Engineer: The target is Activator of Hsp90 ATPase homologue 1/2-like C-terminal domain-containing protein.

Target sequence: MAKTIQQSVTFRTTPERLYDVYMDSKKHAAAIDATASMGRRAGGRFSAYGGMLRGRILALVPGRMIVQSWRGADWRKGELESILILTFSRARGDARLDLVHANIPDRRVAGVRRGWSTYYWRPWRIYLRRARRQPAAPPRARSSPR

Starting minibinder: MSKKLSEEEIKKDKEIAKKVIKRAKELSGDDPNEALSALVVAIKEMAKNPNLIKYFKIYAEAFIEYADEMPNDPEIQKMKKELEEILKKV

Predicted complex (target, then binder):
Amino acid sequence: MAKTIQQSVTFRTTPERLYDVYMDSKKHAAAIDATASMGRRAGGRFSAYGGMLRGRILALVPGRMIVQSWRGADWRKGELESILILTFSRARGDARLDLVHANIPDRRVAGVRRGWSTYYWRPWRIYLRRARRQPAAPPRARSSPR
Amino acid sequence: MSKKLSEEEIKKDKEIAKKVIKRAKELSGDDPNEALSALVVAIKEMAKNPNLIKYFKIYAEAFIEYADEMPNDPEIQKMKKELEEILKKV
Repeated sequence: MAKTIQQSVTFRTTPERLYDVYMDSKKHAAAIDATASMGRRAGGRFSAYGGMLRGRILALVPGRMIVQSWRGADWRKGELESILILTFSRARGDARLDLVHANIPDRRVAGVRRGWSTYYWRPWRIYLRRARRQPAAPPRARSSPR
Repeated sequence: MSKKLSEEEIKKDKEIAKKVIKRAKELSGDDPNEALSALVVAIKEMAKNPNLIKYFKIYAEAFIEYADEMPNDPEIQKMKKELEEILKKV
């Protein structure tokens, strides 16, 4: 049996910057303090937390929407891939992220629900606070924000 | 019963899918169907994975219901037709 999780979270940044925190491999890794790799196109591979999370990009609308498959490496062989839908919008000058995470194996639901906060939202708040304290810095040569 | 709870969960998932579809329409910029079109691409990709057929059907049916409310949008009607054709095969 499978379940769907819904979450909405707000961050003090723009939707475009929040989207880039997820979709840029260096920003993703820095924000979660772990390895990450993002293929920034339909069919691109997703990997995070040393390969414990994996999947493929299915569709993108830059700055607005990400659709991907998603599973844990420790999910059982018969446990199917889940579908993750992230949408990014403006909320009173902040960025709002709406998450729909569907087709999660029932036994995984509680851990995945908690894991979004533990492994993404809380580390993201720390990362984004540090970014706001820094004056506008010149872009770095390769993985620099735009 | 277990079967009845599964049917209630499918209903919930379809309502969530309808919200996702409406949000995708709202997120479109200069191209009014850009995000919907991207979502339909992803729904079609679900159909290619046997493990996602249930969610393909839920999202395709939700999109078709949405498209029925938009009879005068030729892009949305084209996407509806494409999803209907895939539904026949699965």

Analyst: Every structure and outcome here is a computed prediction, with none measured by experiment.

Engineer: Describe the change in predicted affinity from mutating the binder's K to Q at position 3.

Analyst: Predicted affinity holds about steady, so the starting design stays. This lysine in helix 1 has no lasting target contact, whereas glutamine meets target L80. Binder L5 also reaches target A2, but binder L52 leaves target N103.

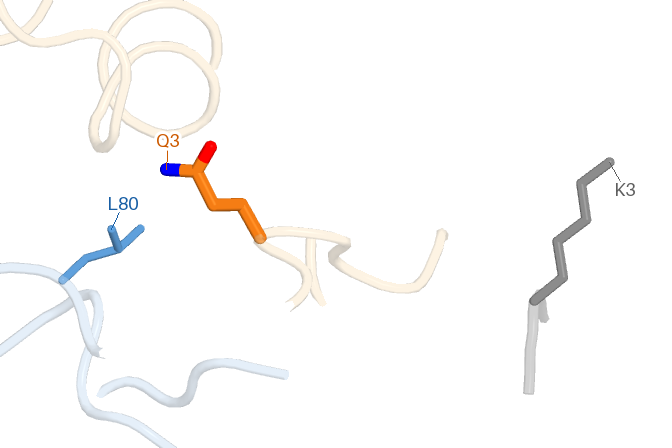
K to Q at position 3 near target L80, with the old binder overlaid on the new pose; the old side chain is gray, the new one orange and target residues blue. Each close-up shows one of several predicted models, with close polar atoms joined by dashes; the discussion ignores those that don't recur across predictions.

Engineer: Does I to G at position 16 retain, exceed or fall short of the starting design's binding?

Analyst: It falls short in the prediction. The isoleucine, in helix 1, rests against target T4, Q6 and V100. The variant cannot be placed reliably, but glycine presumably leaves that patch uncovered and loosens the helix.

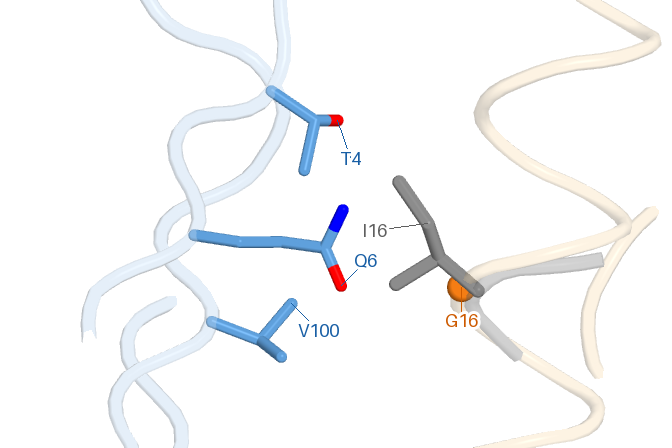
I to G at position 16, overlaid on the earlier pose, with target T4, Q6 and V100.

Engineer: Is the variant with N to Q at position 51 a poorer binder?

Analyst: No, it is predicted to bind better and becomes the best design so far. In this loop, both residues touch target L80 and hydrogen-bond through their backbone to target N103. Glutamine is one carbon longer, but the contacts don't explain the gain.

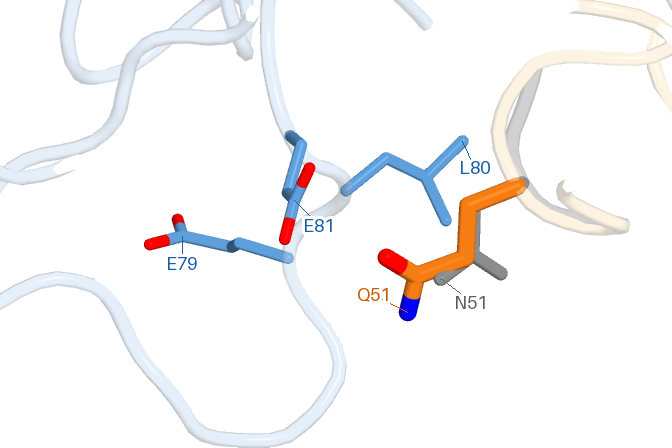
N to Q at position 51, with target E79, L80 and E81.

Engineer: Estimate whether E to P at position 34 improves, impairs or maintains binding.

Analyst: It is expected to impair binding severely. The glutamate, in helix 2, lies against target V61, and the variant has no dependable bound arrangement. Proline lacks a backbone amide hydrogen and restricts the chain, so it may distort this part of the helix.

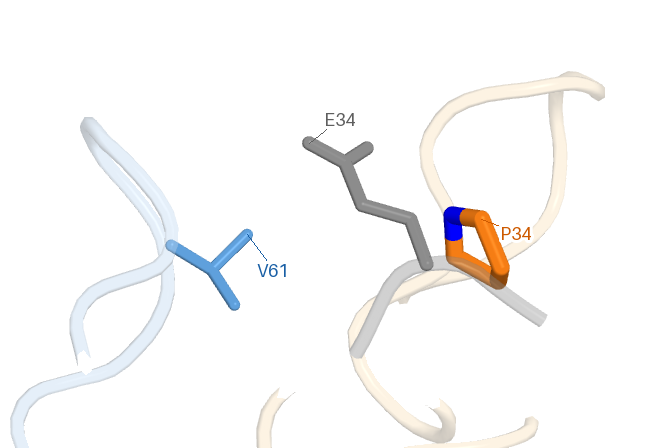
E to P at position 34, with target V61.

Engineer: Tell me whether L to R at position 52 loses or gains affinity.

Analyst: It gains a great deal of predicted affinity and is carried forward. Arginine keeps this loop's contact with target I83 and adds a salt bridge to target E81. A long aliphatic stem with a positive tip plausibly serves both neighbors, outweighing the hydrogen bonds lost from binder R23 to target S89 and from binder Q51 to target N103.

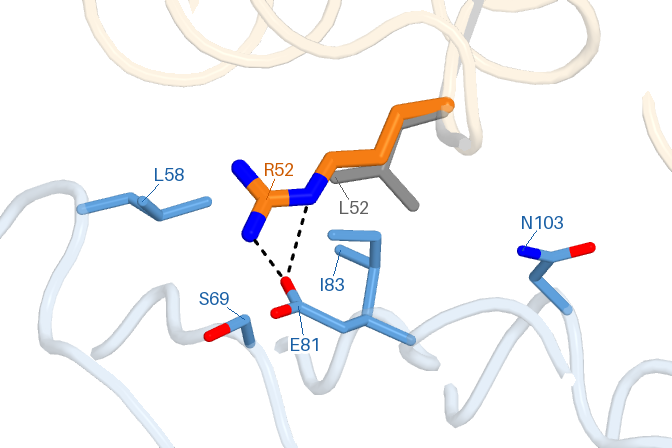
L to R at position 52, with target L58, S69, E81, I83 and N103.

Engineer: How would Y to Q at position 55 change the interaction?

Analyst: It would strengthen the modelled interaction, giving the best design so far. Tyrosine, in helix 3, leans on target A102 and N103. Glutamine touches target A2 and N103 and hydrogen-bonds to target T4 and N103, including the latter's backbone. These polar groups seem to suit an amide better than a ring. Binder A38 and L39 also reach target M65, while binder V20, M46 and Q51 lose contact with target I85, I83 and L80, respectively.

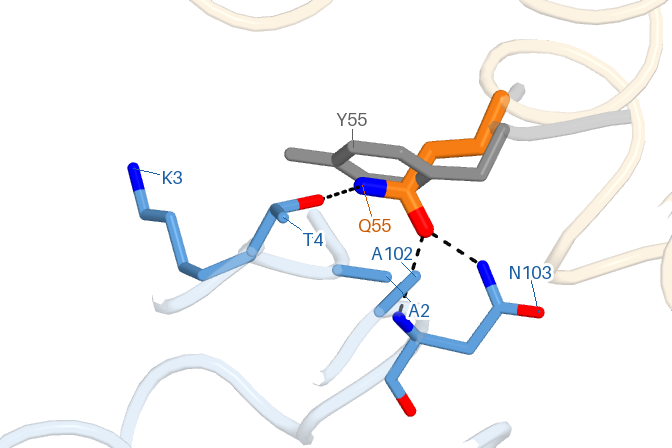
Y to Q at position 55, with the old binder overlaid on the new pose, near target A2, T4, A102 and N103.

Engineer: Describe what E to K at position 45 does to predicted affinity.

Analyst: Predicted affinity falls sharply, so glutamate stays. From helix 2, it contacts target L58 and I83. Lysine keeps L58 and bonds to its backbone but leaves I83, and binder A38 and L39 lose target M65. Those losses or the charge reversal may be responsible, though no broken salt bridge is evident.

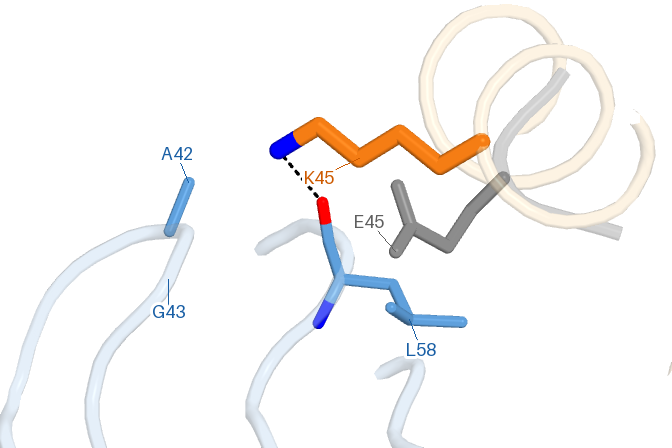
E to K at position 45, with the old binder overlaid on the new pose, near target A42, G43 and L58.

Engineer: Does D to N at position 13 match, exceed or fall short of the best design so far?

Analyst: Its computed binding falls far short. Both residues hydrogen-bond from helix 1 to target T4. Elsewhere, contacts with target M65 disappear while others form, including a salt bridge from binder E34 to target R64. The negative charge may matter, but the contacts offer no clear explanation.

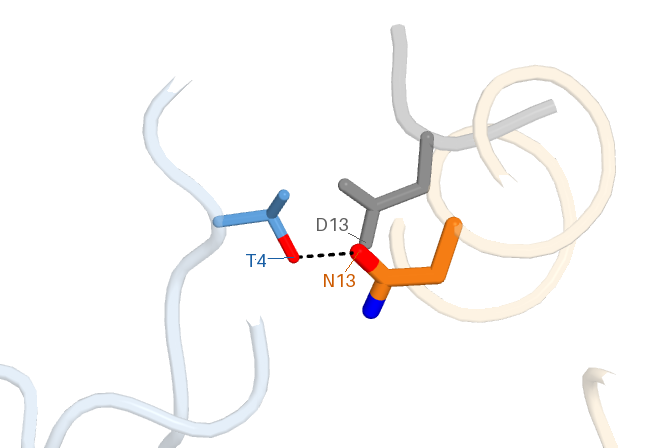
D to N at position 13, with target T4.

Engineer: Is the variant with I to Y at position 16, R to Y at position 23 and S to Y at position 28 a poorer binder?

Analyst: Yes, it is predicted to be much poorer, and its placement is uncertain. It gives up the isoleucine against target T4, Q6 and V100, and the arginine that touches target T87 and forms a salt bridge with target D98. The loop serine only grazes target R64. The rings may crowd the interface, but this variant cannot apportion blame.

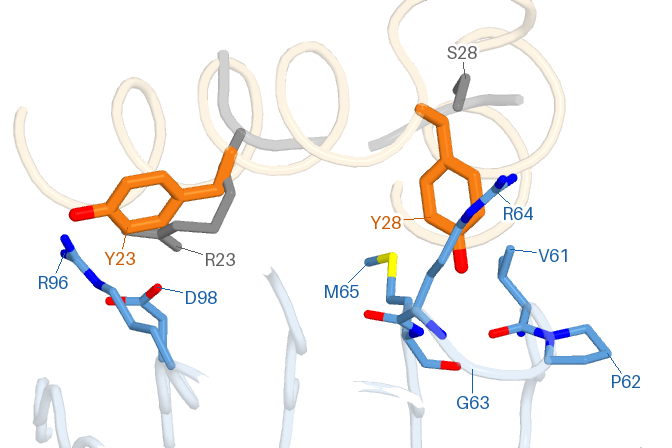
R to Y at position 23 and S to Y at position 28, overlaid on the earlier pose, with target residues including R64, R96 and D98.

Engineer: Estimate the combined effect of K to Q at position 12, A to T at position 42 and Q to Y at position 55.

Analyst: They are expected to impair binding greatly. Position 12 sheds a positive charge near target R113, which ought to help. However, threonine keeps only target V67, where alanine also meets I85, and tyrosine forfeits the hydrogen bonds to target T4 and N103. That fits the earlier preference for glutamine at 55, though the other mutations may contribute.

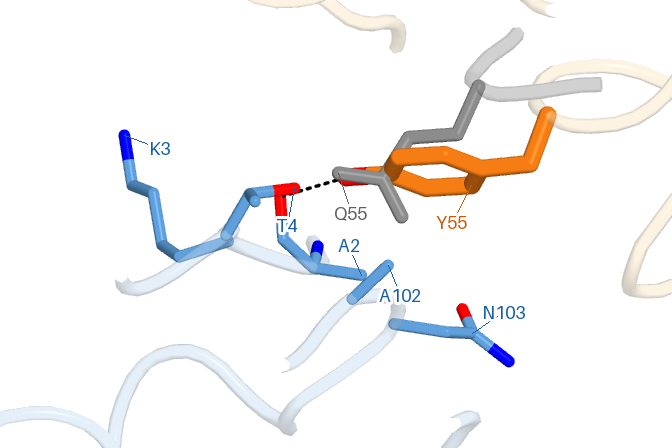
Q to Y at position 55, with target A2, T4, A102 and N103.

Engineer: Is affinity lost or gained with D to E at position 13, V to F at position 20 and R to Q at position 52?

Analyst: Much predicted affinity is lost. Glutamate still bonds to target T4, and phenylalanine extends valine's contact with target V100 to I85, T87 and D98. In the best design so far, binder R52 now hydrogen-bonds to target N103 and the backbone of target E81; glutamine keeps only N103 as a partner. Binder Q55 also loses a hydrogen bond to N103. Added contact evidently need not help, and no mutation can be singled out.

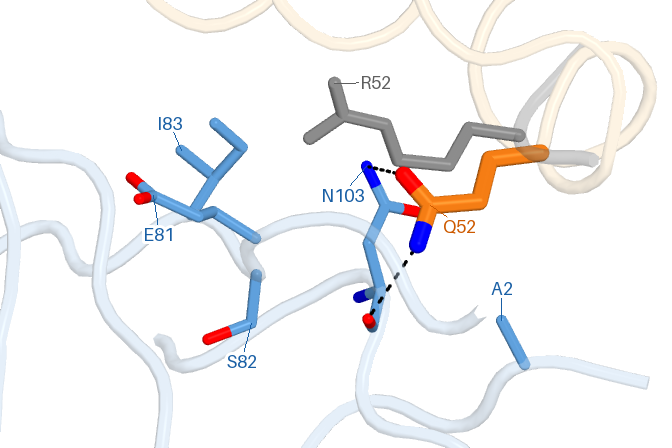
R to Q at position 52, with target E81, I83 and N103.

Engineer: How would E to I at position 9, D to F at position 13 and Q to Y at position 55 change the interaction?

Analyst: They would greatly weaken the modelled interaction, leaving no trustworthy pose. They replace the side chains behind binder E9's salt bridge to target K3, binder D13's bond to target T4 and binder Q55's bonds to target T4 and N103. Greasier residues probably suit this polar patch poorly.

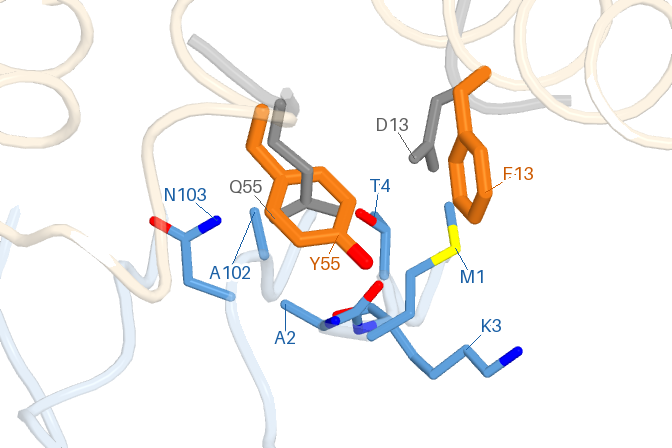
Q to Y at position 55 and D to F at position 13, overlaid on the earlier pose, with target K3, T4 and N103.

Engineer: Describe the change in predicted affinity from I to Y at position 16 alone.

Analyst: Predicted affinity drops steeply. Tyrosine keeps target T4 and Q6 but loses V100, and binder R23 no longer lies against target D98. The ring seems unable to reproduce isoleucine's compact hydrophobic fit.

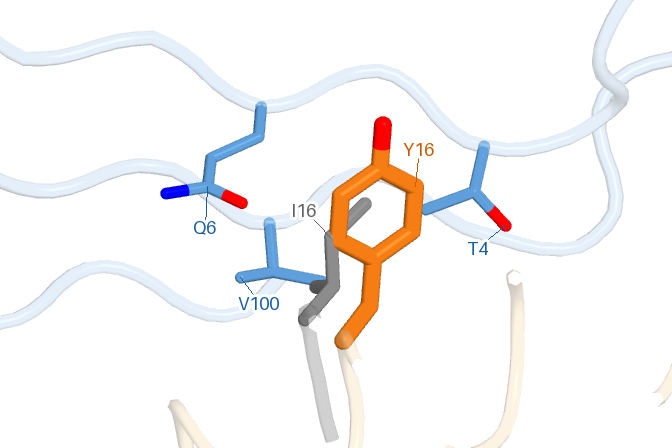
I to Y at position 16, with target T4, Q6 and V100.

Engineer: Does I to W at position 16 retain, exceed or fall short of the binding of the best design so far?

Analyst: It falls far short in the prediction. No reliable pose emerges, but tryptophan is probably too bulky for isoleucine's place against target T4, Q6 and V100. With glycine and tyrosine also losing, the site appears to need an intermediate size.

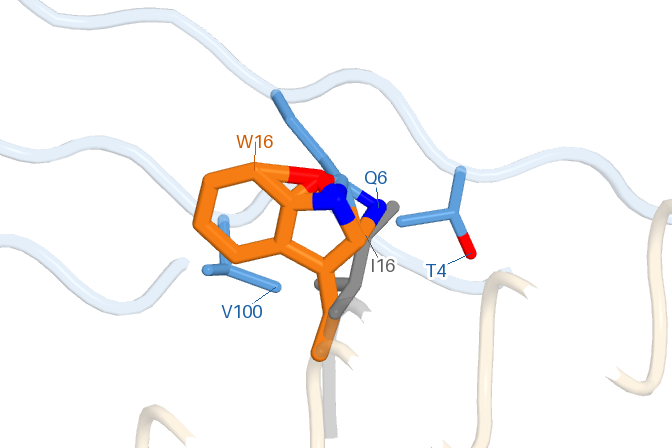
I to W at position 16, with target T4, Q6 and V100.

Engineer: Is the variant with S to E at position 2, A to L at position 35 and R to L at position 52 a poorer binder?

Analyst: No, it is predicted to bind better, and all three mutations are kept. Position 2 makes no lasting target contact either way. In helix 2, alanine only skims target V61 and M65, whereas leucine settles against both and R64. At 52, leucine trades arginine's hydrogen bonds for packing against target E81 and I83. The binder shifts, and its E34 gains a salt bridge to target R64. Better hydrophobic filling at 35 is a plausible cause, but no variant isolates it.

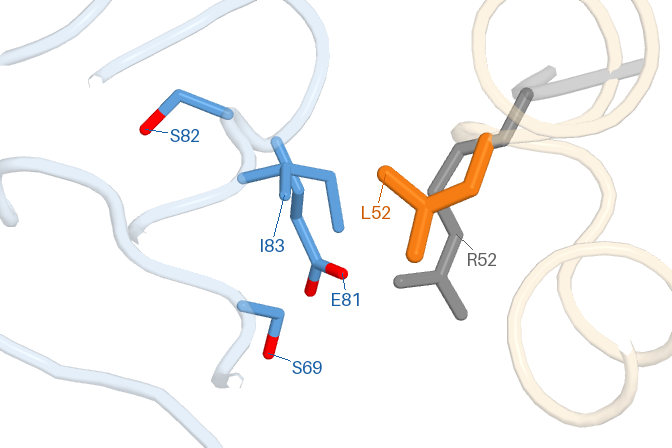
R to L at position 52, with the old binder overlaid on the new pose, near target S69, E81, S82 and I83.

Engineer: Estimate whether L to H at position 52 improves, impairs or maintains binding.

Analyst: It is expected roughly to maintain binding, so leucine stays. Histidine keeps target I83 and hydrogen-bonds to target E81. That may be offset by losing binder N49's bond to E81 and binder E9's salt bridge to target K3.

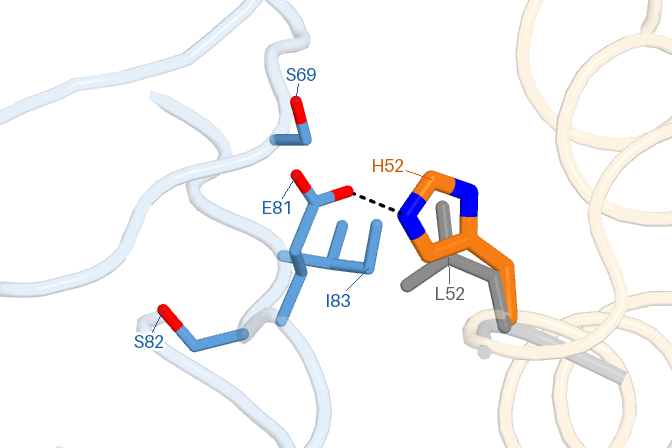
L to H at position 52, with target S69, E81, S82 and I83.

Engineer: Which design is best overall?

Analyst: The one carrying S to E at position 2, A to L at position 35, N to Q at position 51 and Y to Q at position 55, with leucine restored at 52. Its predicted binding is far better than the starting design's.

Final sequence: MEKKLSEEEIKKDKEIAKKVIKRAKELSGDDPNELLSALVVAIKEMAKNPQLIKQFKIYAEAFIEYADEMPNDPEIQKMKKELEEILKKV

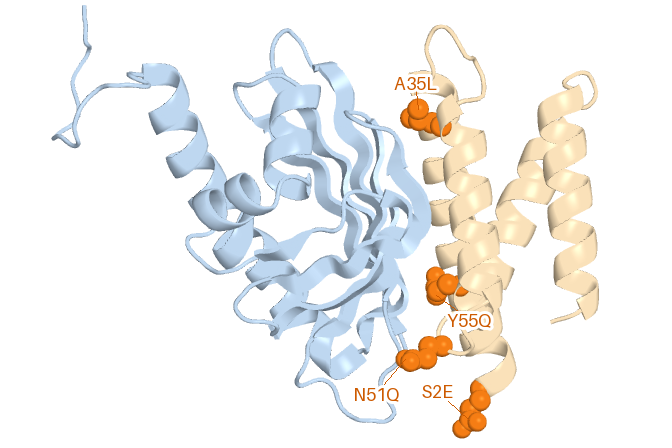
The final complex, with the target pale blue, the binder pale orange and side chains that differ from the start as orange spheres.

Engineer: What does this target want from a binder?

Analyst: The predictions favor compact hydrophobic side chains against its strands, most clearly binder I16 on target T4, Q6 and V100. Binder V20 on target I85 and V100, binder A42 on target V67 and binder L35 on target V61 and M65 fit that picture, though none is varied alone.

Around these, they favor polar residues: aspartate at 13 by target T4, and glutamines at 51 by target L80 and E81 and at 55 by target N103. Binder E9, R23 and E34 form salt bridges with target K3, D98 and R64, respectively. Position 52 seems to depend on context, with arginine much preferred in one background and leucine or histidine serving in another.

They disfavor glycine or large rings at 16, proline at 34, asparagine at 13 and lysine at 45.